# A nanobody against 5-carboxymethyl-2-hydroxymuconate isomerase

The binder covers a patch of short helices and connecting loops on this *Budvicia aquatica* enzyme, where small side chains lie among polar ones.

Target: MPHIHISFTPNLPAQDNLETFALNLHHAISPVVASGVENFKSYILPLNRIVFGSNDKEKALLRIDIRMYAGRSDEVKQQVAEIIINEAKKLFTDASCTTPTEISVEVRDIEKENSHSALIND

Starting nanobody: EVQLVESGGGLVQPGGSLRLSCAASGGISSKSWMGWFRQAPGKEREFVAAIILKTGYKAYADSVKGRFTISADNSKNTAYLQMNSLKPEDTAVYYCAKNGKSGDVDWGQGTLVTVSS

The two are predicted to dock like this:
């Protein structure tokens, strides 16, 4: 059951496109991890503030954390990270996107026995 | 209930080509993917290629980019894998797969591809 947390700073260019970005990730990642598309959930999380290092330069951050059930190889996890980076870069191809932006990606495991869910009114 | 039937495997020399086919019997959702995985002896099953049927978006493992091409014929519920410039390390059982019900994956029985001199 993949969960994707998409955190971004208020100055992120192209932030109106993050819902489409999330849907693109669902489609691109699902076959690579051998999971159905409907298992994917993305959470778009606006951040109020950010502090970078010594806090002396303005830049934007797009942070993507994906969590998937354990058992996938390092090669699969690296491929997932590469997909996310490449899809994220597409957000900023417009020449009007000039704010320095850091894209950061982490791929994590979920222990299946610690994950529980229920459907309401199903 | 959905059956995936692979065909097109065989023995081929290095540098040769094969085309794999996978027919699905139960119809395919336009939002689902079809794809190919492979498993060499003593190794884990690995992703090879997939296509999103609605959008035509295609994904490939790095080891096959530029050599393999995935396509689909939605009217026939069939996906194809054109494998060119085959190498001995491509030797494996190739499994067709699709996005199944409730997030499961449906698997075919596999077709053997052997690349050897």
């Amino acid at each position: 059951m993949p969960h994707i947390h998409i955190s971004f700073t208020p100055n992120l260019p192209a932030q109106d496109n993050l819902e489409t970005f999330a849907l693109n990730l669902h489609h691109a990642i699902s076959p690579v991890v051998a999971s159905g598309v409907e298992n994917f959930k993305s959470y778009i999380l606006p951040l109020n503030r950010i502090v970078f290092g010594s806090n002396d330069k303005e830049k934007a951050l797009l942070r993507i954390d994906i969590r998937m059930y354990a058992g996938r190889s390092d090669e699969v996890k690296q491929q997932v990270a590469e997909i996310i980076i490449n899809e994220a870069k597409k957000l900023f191809t417009d020449a009007s996107c000039t704010t320095p932006t850091e894209i950061s990606v982490e791929v994590r495991d979920i222990e299946k026995e610690n994950s529980h869910s229920a459907l309401i009114n199903d | 209930e959905v059956q995936l039937v692979e065909s097109g495997g065989g023995l081929v020399q290095p540098g040769g080509s094969l085309r794999l086919s996978c027919a699905a019997s139960g119809g395919i959702s336009s939002k689902s993917w079809m794809g190919w995985f492979r498993q060499a002896p003593g190794k884990e099953r690995e992703f090879v290629a997939a296509i999103i049927l609605k959008t035509g978006y295609k994904a490939y493992a790095d080891s096959v980019k530029g050599r393999f091409t995935i396509s689909a014929d939605n009217s026939k519920n069939t996906a194809y894998l054109q494998m060119n410039s085959l190498k001995p390390e491509d030797t494996a059982v190739y499994y067709c797969a699709k996005n199944g019900k409730s997030g499961d994956v449906d698997w075919g029985q596999g077709t053997l591809v052997t690349v050897s001199s």

Numbering is sequential along each chain, without an antibody scheme. The patch runs from target H27 through P31 and the A34–G36 loop to N39, with a second stretch around S73. All structures and outcomes here come from computer predictions of the interface, and none is measured. Mutations are always in the binder, and each mutant is built on and compared with the best design so far.

## The CDR loops

Q: What does S32G+I52Y+N99E, one mutation in each CDR, do?

A: It ranks far better and becomes the best design so far. I52 simply rested against target H27, whereas Y52 also hydrogen-bonds to its backbone and reaches P31. E99 keeps asparagine's contacts with target G36 and V37 but loses the hydrogen bond to E38. Position 32 has no steady contact either way. Binder W33 loses a bond to target S35, and binder Y57 leaves target A28. Tyrosine's reach may help, but the three mutations cannot be credited separately.

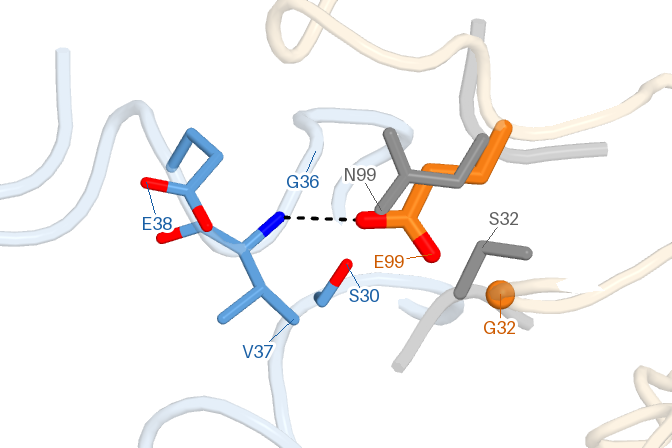
N99E and S32G near target S30 and G36–E38, with old side chains gray, new ones orange and target residues blue. The close-ups each come from a single predicted structure, whose polar contacts are dashed; the text counts only contacts that most of the models share.

Q: How does A50L+Y52H+E99M fare?

A: It ranks far worse. The model cannot place it reliably, so its contacts are unknown. Leucine may crowd target P31, where A50 sat, but the other mutations could contribute.

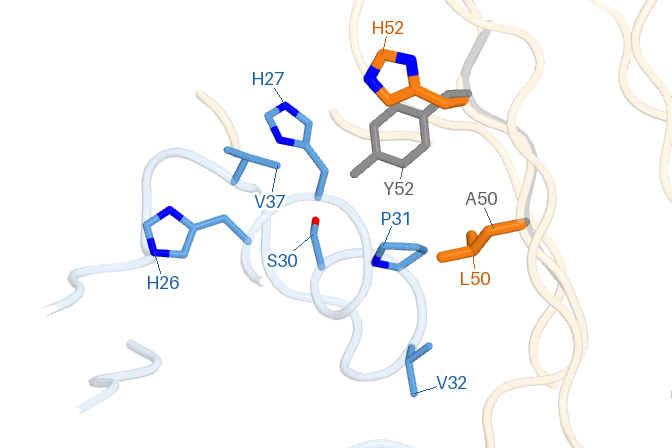
Y52H and A50L overlaid on the earlier pose, near target H27 and P31.

## CDR2 and the helix at H27 and P31

Q: What about K58T in CDR2?

A: The mutation is predicted to be harmless, ranking about the same, and is not kept. Neither side chain steadily touches the target.

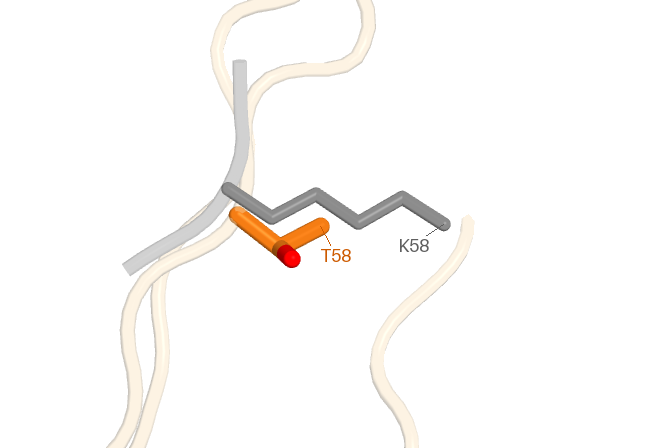
K58T, with no target residue close enough to draw.

Q: What follows from A50G+Y52R+S102V?

A: The model finds this mutant less likely to bind. R52 preserves the contacts with target H27, but positions 50 and 52 both let go of P31, a plausible cost. In CDR3, valine only grazes target E38 and N39, as serine did.

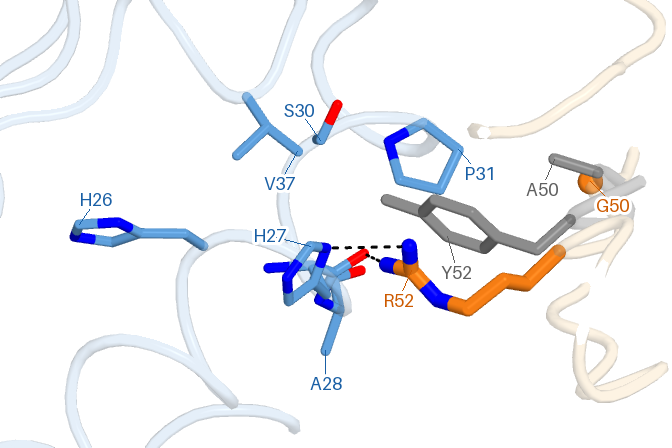
Y52R and A50G near target H27 and P31.

Q: And A50T alone?

A: It is predicted to impair binding greatly. No reliable pose emerges, suggesting that even threonine is too bulky or polar where alanine's methyl group meets target P31.

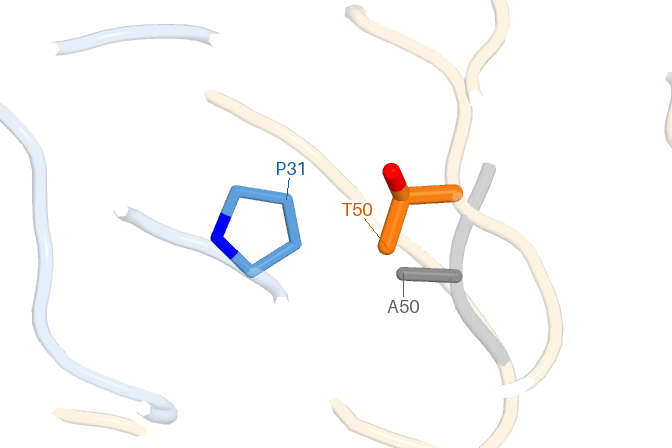
A50T beside target P31.

Q: Where does Y52L rank?

A: It ranks worse. Leucine hardly reaches target H27, loses P31, and has no polar group to replace tyrosine's hydrogen bond. Hydrophobicity alone seems insufficient here.

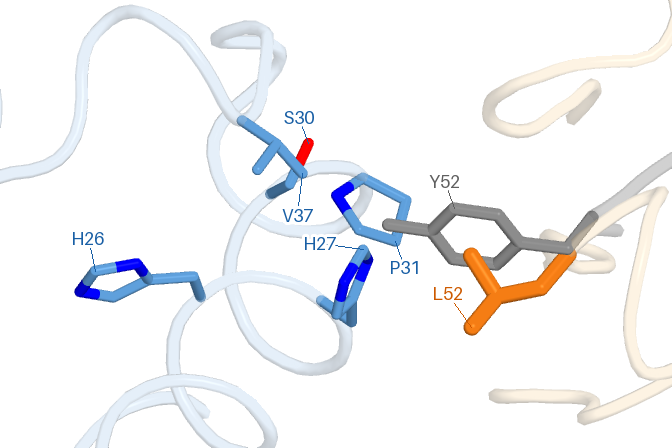
Y52L near target H27, S30 and P31.

Q: What happens with I28T+S29F+Y52I?

A: This combination is predicted to be harmful. Isoleucine lies against target H27 without the hydrogen bond or the P31 contact. The two CDR1 positions have no steady contacts before or after, though they may still share responsibility.

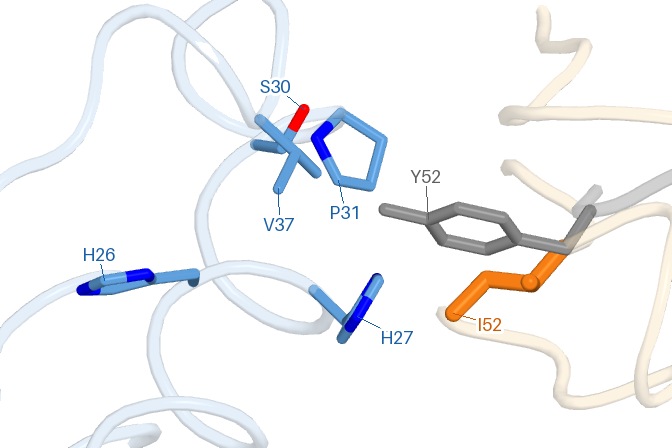
Y52I near target H27 and P31.

Q: How does Y52H do by itself?

A: Binding is predicted to suffer. Histidine retains both the packing on target H27 and the bond to its backbone, but misses P31. The hydrogen bond is apparently not enough, and tyrosine's larger ring may matter.

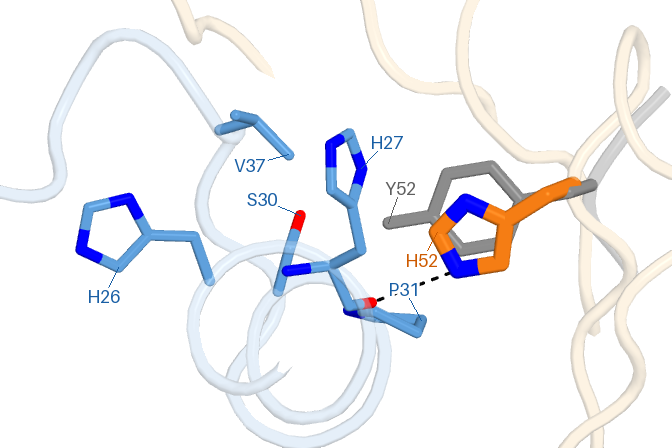
Y52H near target H27, S30 and P31.

## The A34–G36 loop and the neighboring helix

Q: What is the effect of K31Y+Y52I+V105L?

A: The mutant ranks far worse, with no dependable placement on the target. It replaces Y52 and enlarges CDR3's V105, which rested on target A34, while binder K31 had no steady partner. The cause cannot be isolated.

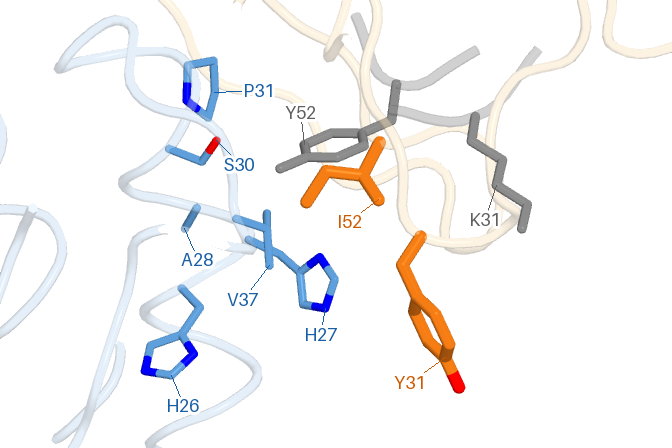
Y52I and K31Y near target H27, A28 and P31.

Q: What does V105G do?

A: By the model, it makes binding much less likely. No convincing pose is found. Glycine removes the hydrophobic side chain that covered target A34, and may also loosen CDR3.

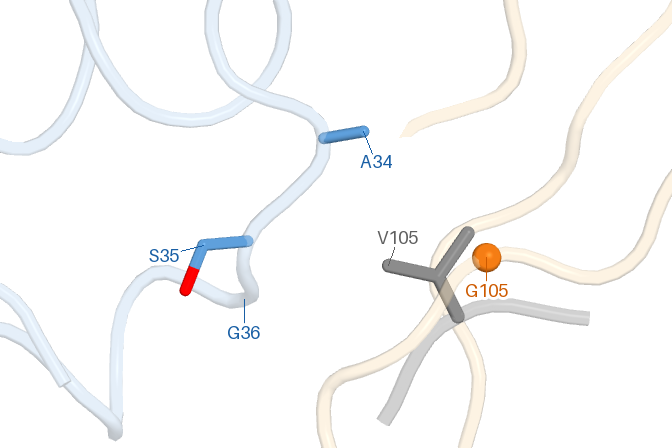
V105G beside target A34, S35 and G36.

Q: And glycine in CDR2, with Y52G?

A: It ranks far worse. Position 52 loses its hold on target H27 and P31 entirely. Binder Y57 regains target A28, which evidently does not compensate.

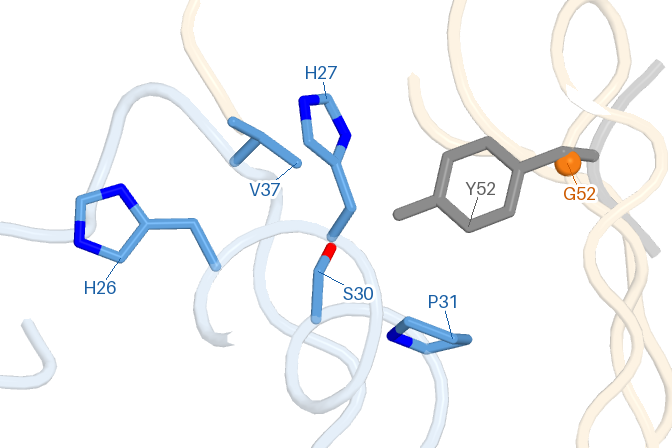
Y52G near target H27 and P31.

Q: How does Y52R+S102G+G103D compare?

A: It is predicted to be very harmful. R52 adds hydrogen bonds to target H27 and S30 but leaves P31, while binder W33 trades its bond to S30 for one to the S35 backbone. Position 102 remains marginal. D103 leans on target N39, losing the bonds that glycine's backbone made to G36 and N39. That close approach may need glycine, though no mutant tests it alone.

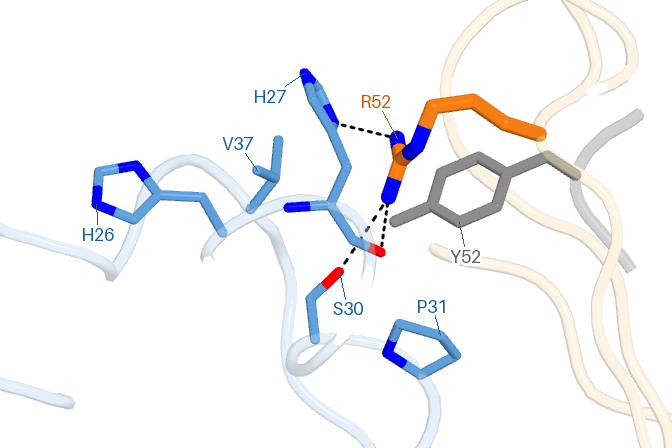
Y52R near target H27, S30 and P31.

Q: What about A50R?

A: This mutant ranks far worse, and the model settles on no pose. As with threonine, the likely trouble is too little room against target P31, here for a long, charged side chain.

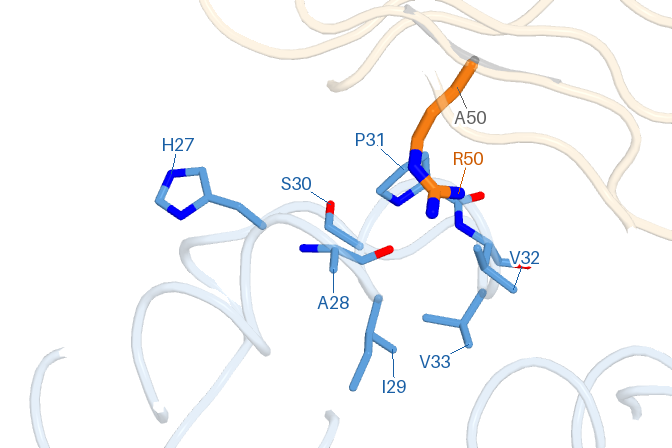
A50R overlaid on the earlier pose, near target H27–V33.

## CDR1, CDR2 and CDR3 around the patch

Q: What comes of S29Y+K31S+Y52I?

A: The model predicts greatly impaired binding. I52 again keeps only the packing on target H27, while binder W33 gains a bond to the target S35 backbone. Positions 29 and 31 stay without steady partners, so contacts do not explain why the drop exceeds that of I28T+S29F+Y52I.

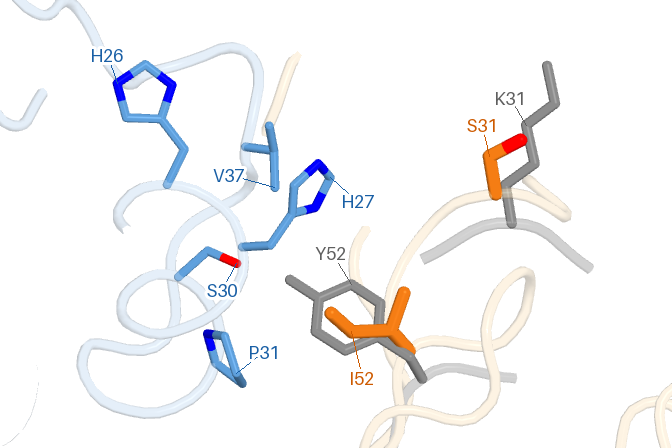
Y52I near target H26, H27 and P31.

Q: How does Y57S in CDR2 fare?

A: It is predicted to be helpful and becomes the best design so far. Neither tyrosine nor serine steadily touches the target, so the contacts leave this gain unexplained.

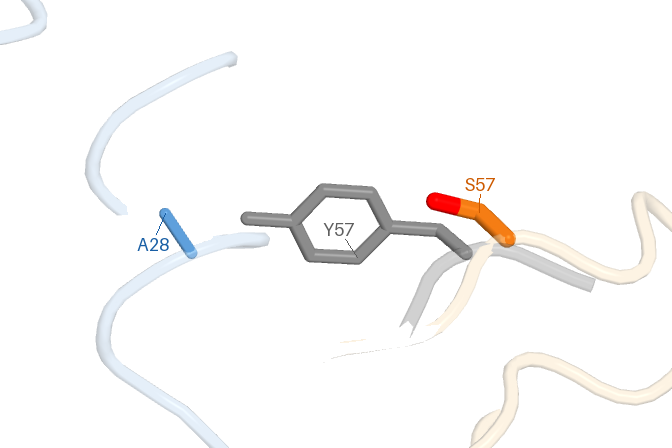
Y57S near target A28.

Q: What does V105G do with S57 in place?

A: It again ranks far worse. This time there is a pose: glycine loses valine's packing on target A34 and S35, and binder G103 loses its bond to N39. Valine may help hold this part of CDR3 against the target.

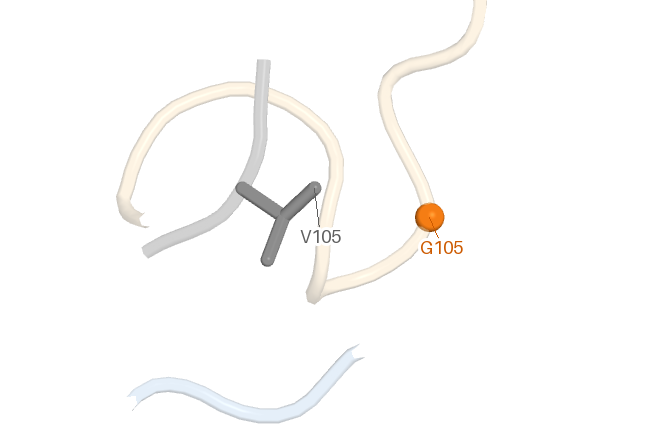
V105G, with the old binder overlaid on the new pose.

Q: What about W33Y+A50V+G103L?

A: The model rates it much less likely to bind and cannot position it reliably. It replaces the tryptophan spanning target S30, P31 and A34, enlarges the alanine against P31, and adds bulk beside G36. Any of these could be responsible.

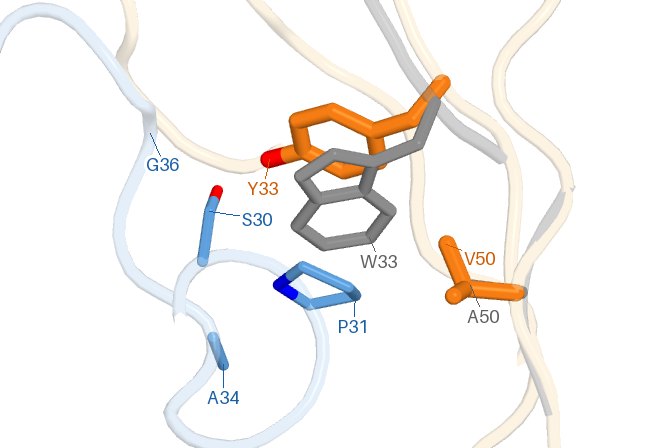
W33Y and A50V overlaid on the earlier pose, near target S30, P31, A34 and G36.

Q: And S29F alone, in CDR1?

A: It ranks far worse. Neither residue steadily contacts the target, yet the binder shifts. Y52 loses its bond to target H27, and framework F37 moves from target A34 to V76. Framework E44 switches its backbone partner from target S73 to D74, approaching a like charge. The effect seems indirect, perhaps through the shape of CDR1.

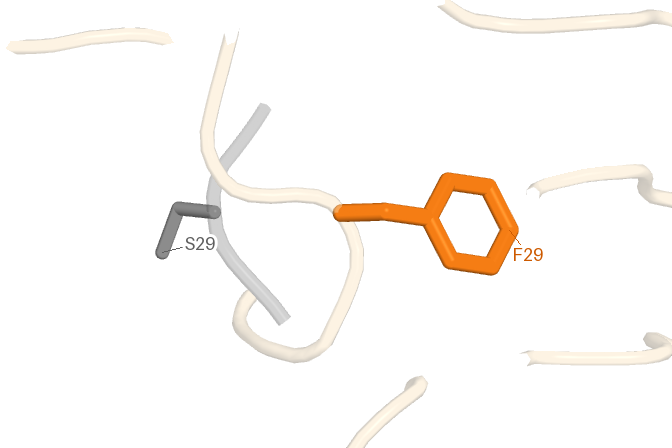
S29F, with the old binder overlaid on the new pose.

## The whole interface

The best design overall carries S32G+I52Y+Y57S+N99E. It ranks far better than the start, and its predicted interface is moderately confident.

Final nanobody: EVQLVESGGGLVQPGGSLRLSCAASGGISSKGWMGWFRQAPGKEREFVAAIYLKTGSKAYADSVKGRFTISADNSKNTAYLQMNSLKPEDTAVYYCAKEGKSGDVDWGQGTLVTVSS

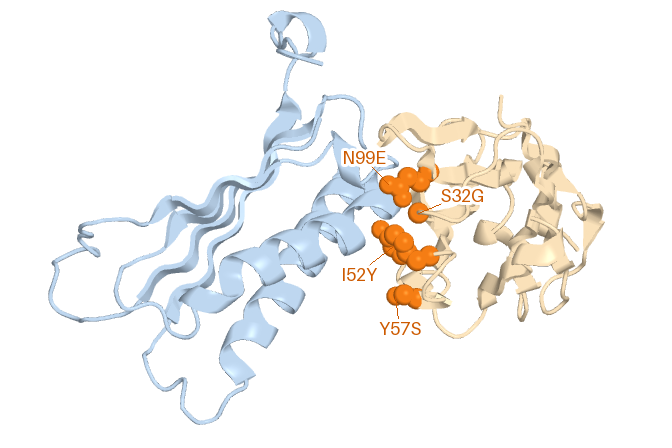
The final complex, with the target pale blue, the binder pale orange and side chains that differ from the start as orange spheres.

The predictions favor hydrophobic cover for target P31 and A34, supported by hydrogen bonds to the target backbone. Binder W33, F37, F47 and W107 supply aromatic surface, and W33 also bonds to target S30. Position 50 does best as a small alanine against P31, and position 105 as a valine against A34 and S35. At 52, tyrosine is favored, packing on target H27 and bonding to its backbone, although its P31 contact is absent from the final model.

Binder E99 and G103 hold the target's G36–N39 stretch, and framework E44 bonds to target S73, but none is tested alone. Serine is preferred to tyrosine at 57, for unclear reasons. The predictions argue against larger residues at 50, glycine at 52 or 105, and phenylalanine at 29, even though that position makes no steady contact.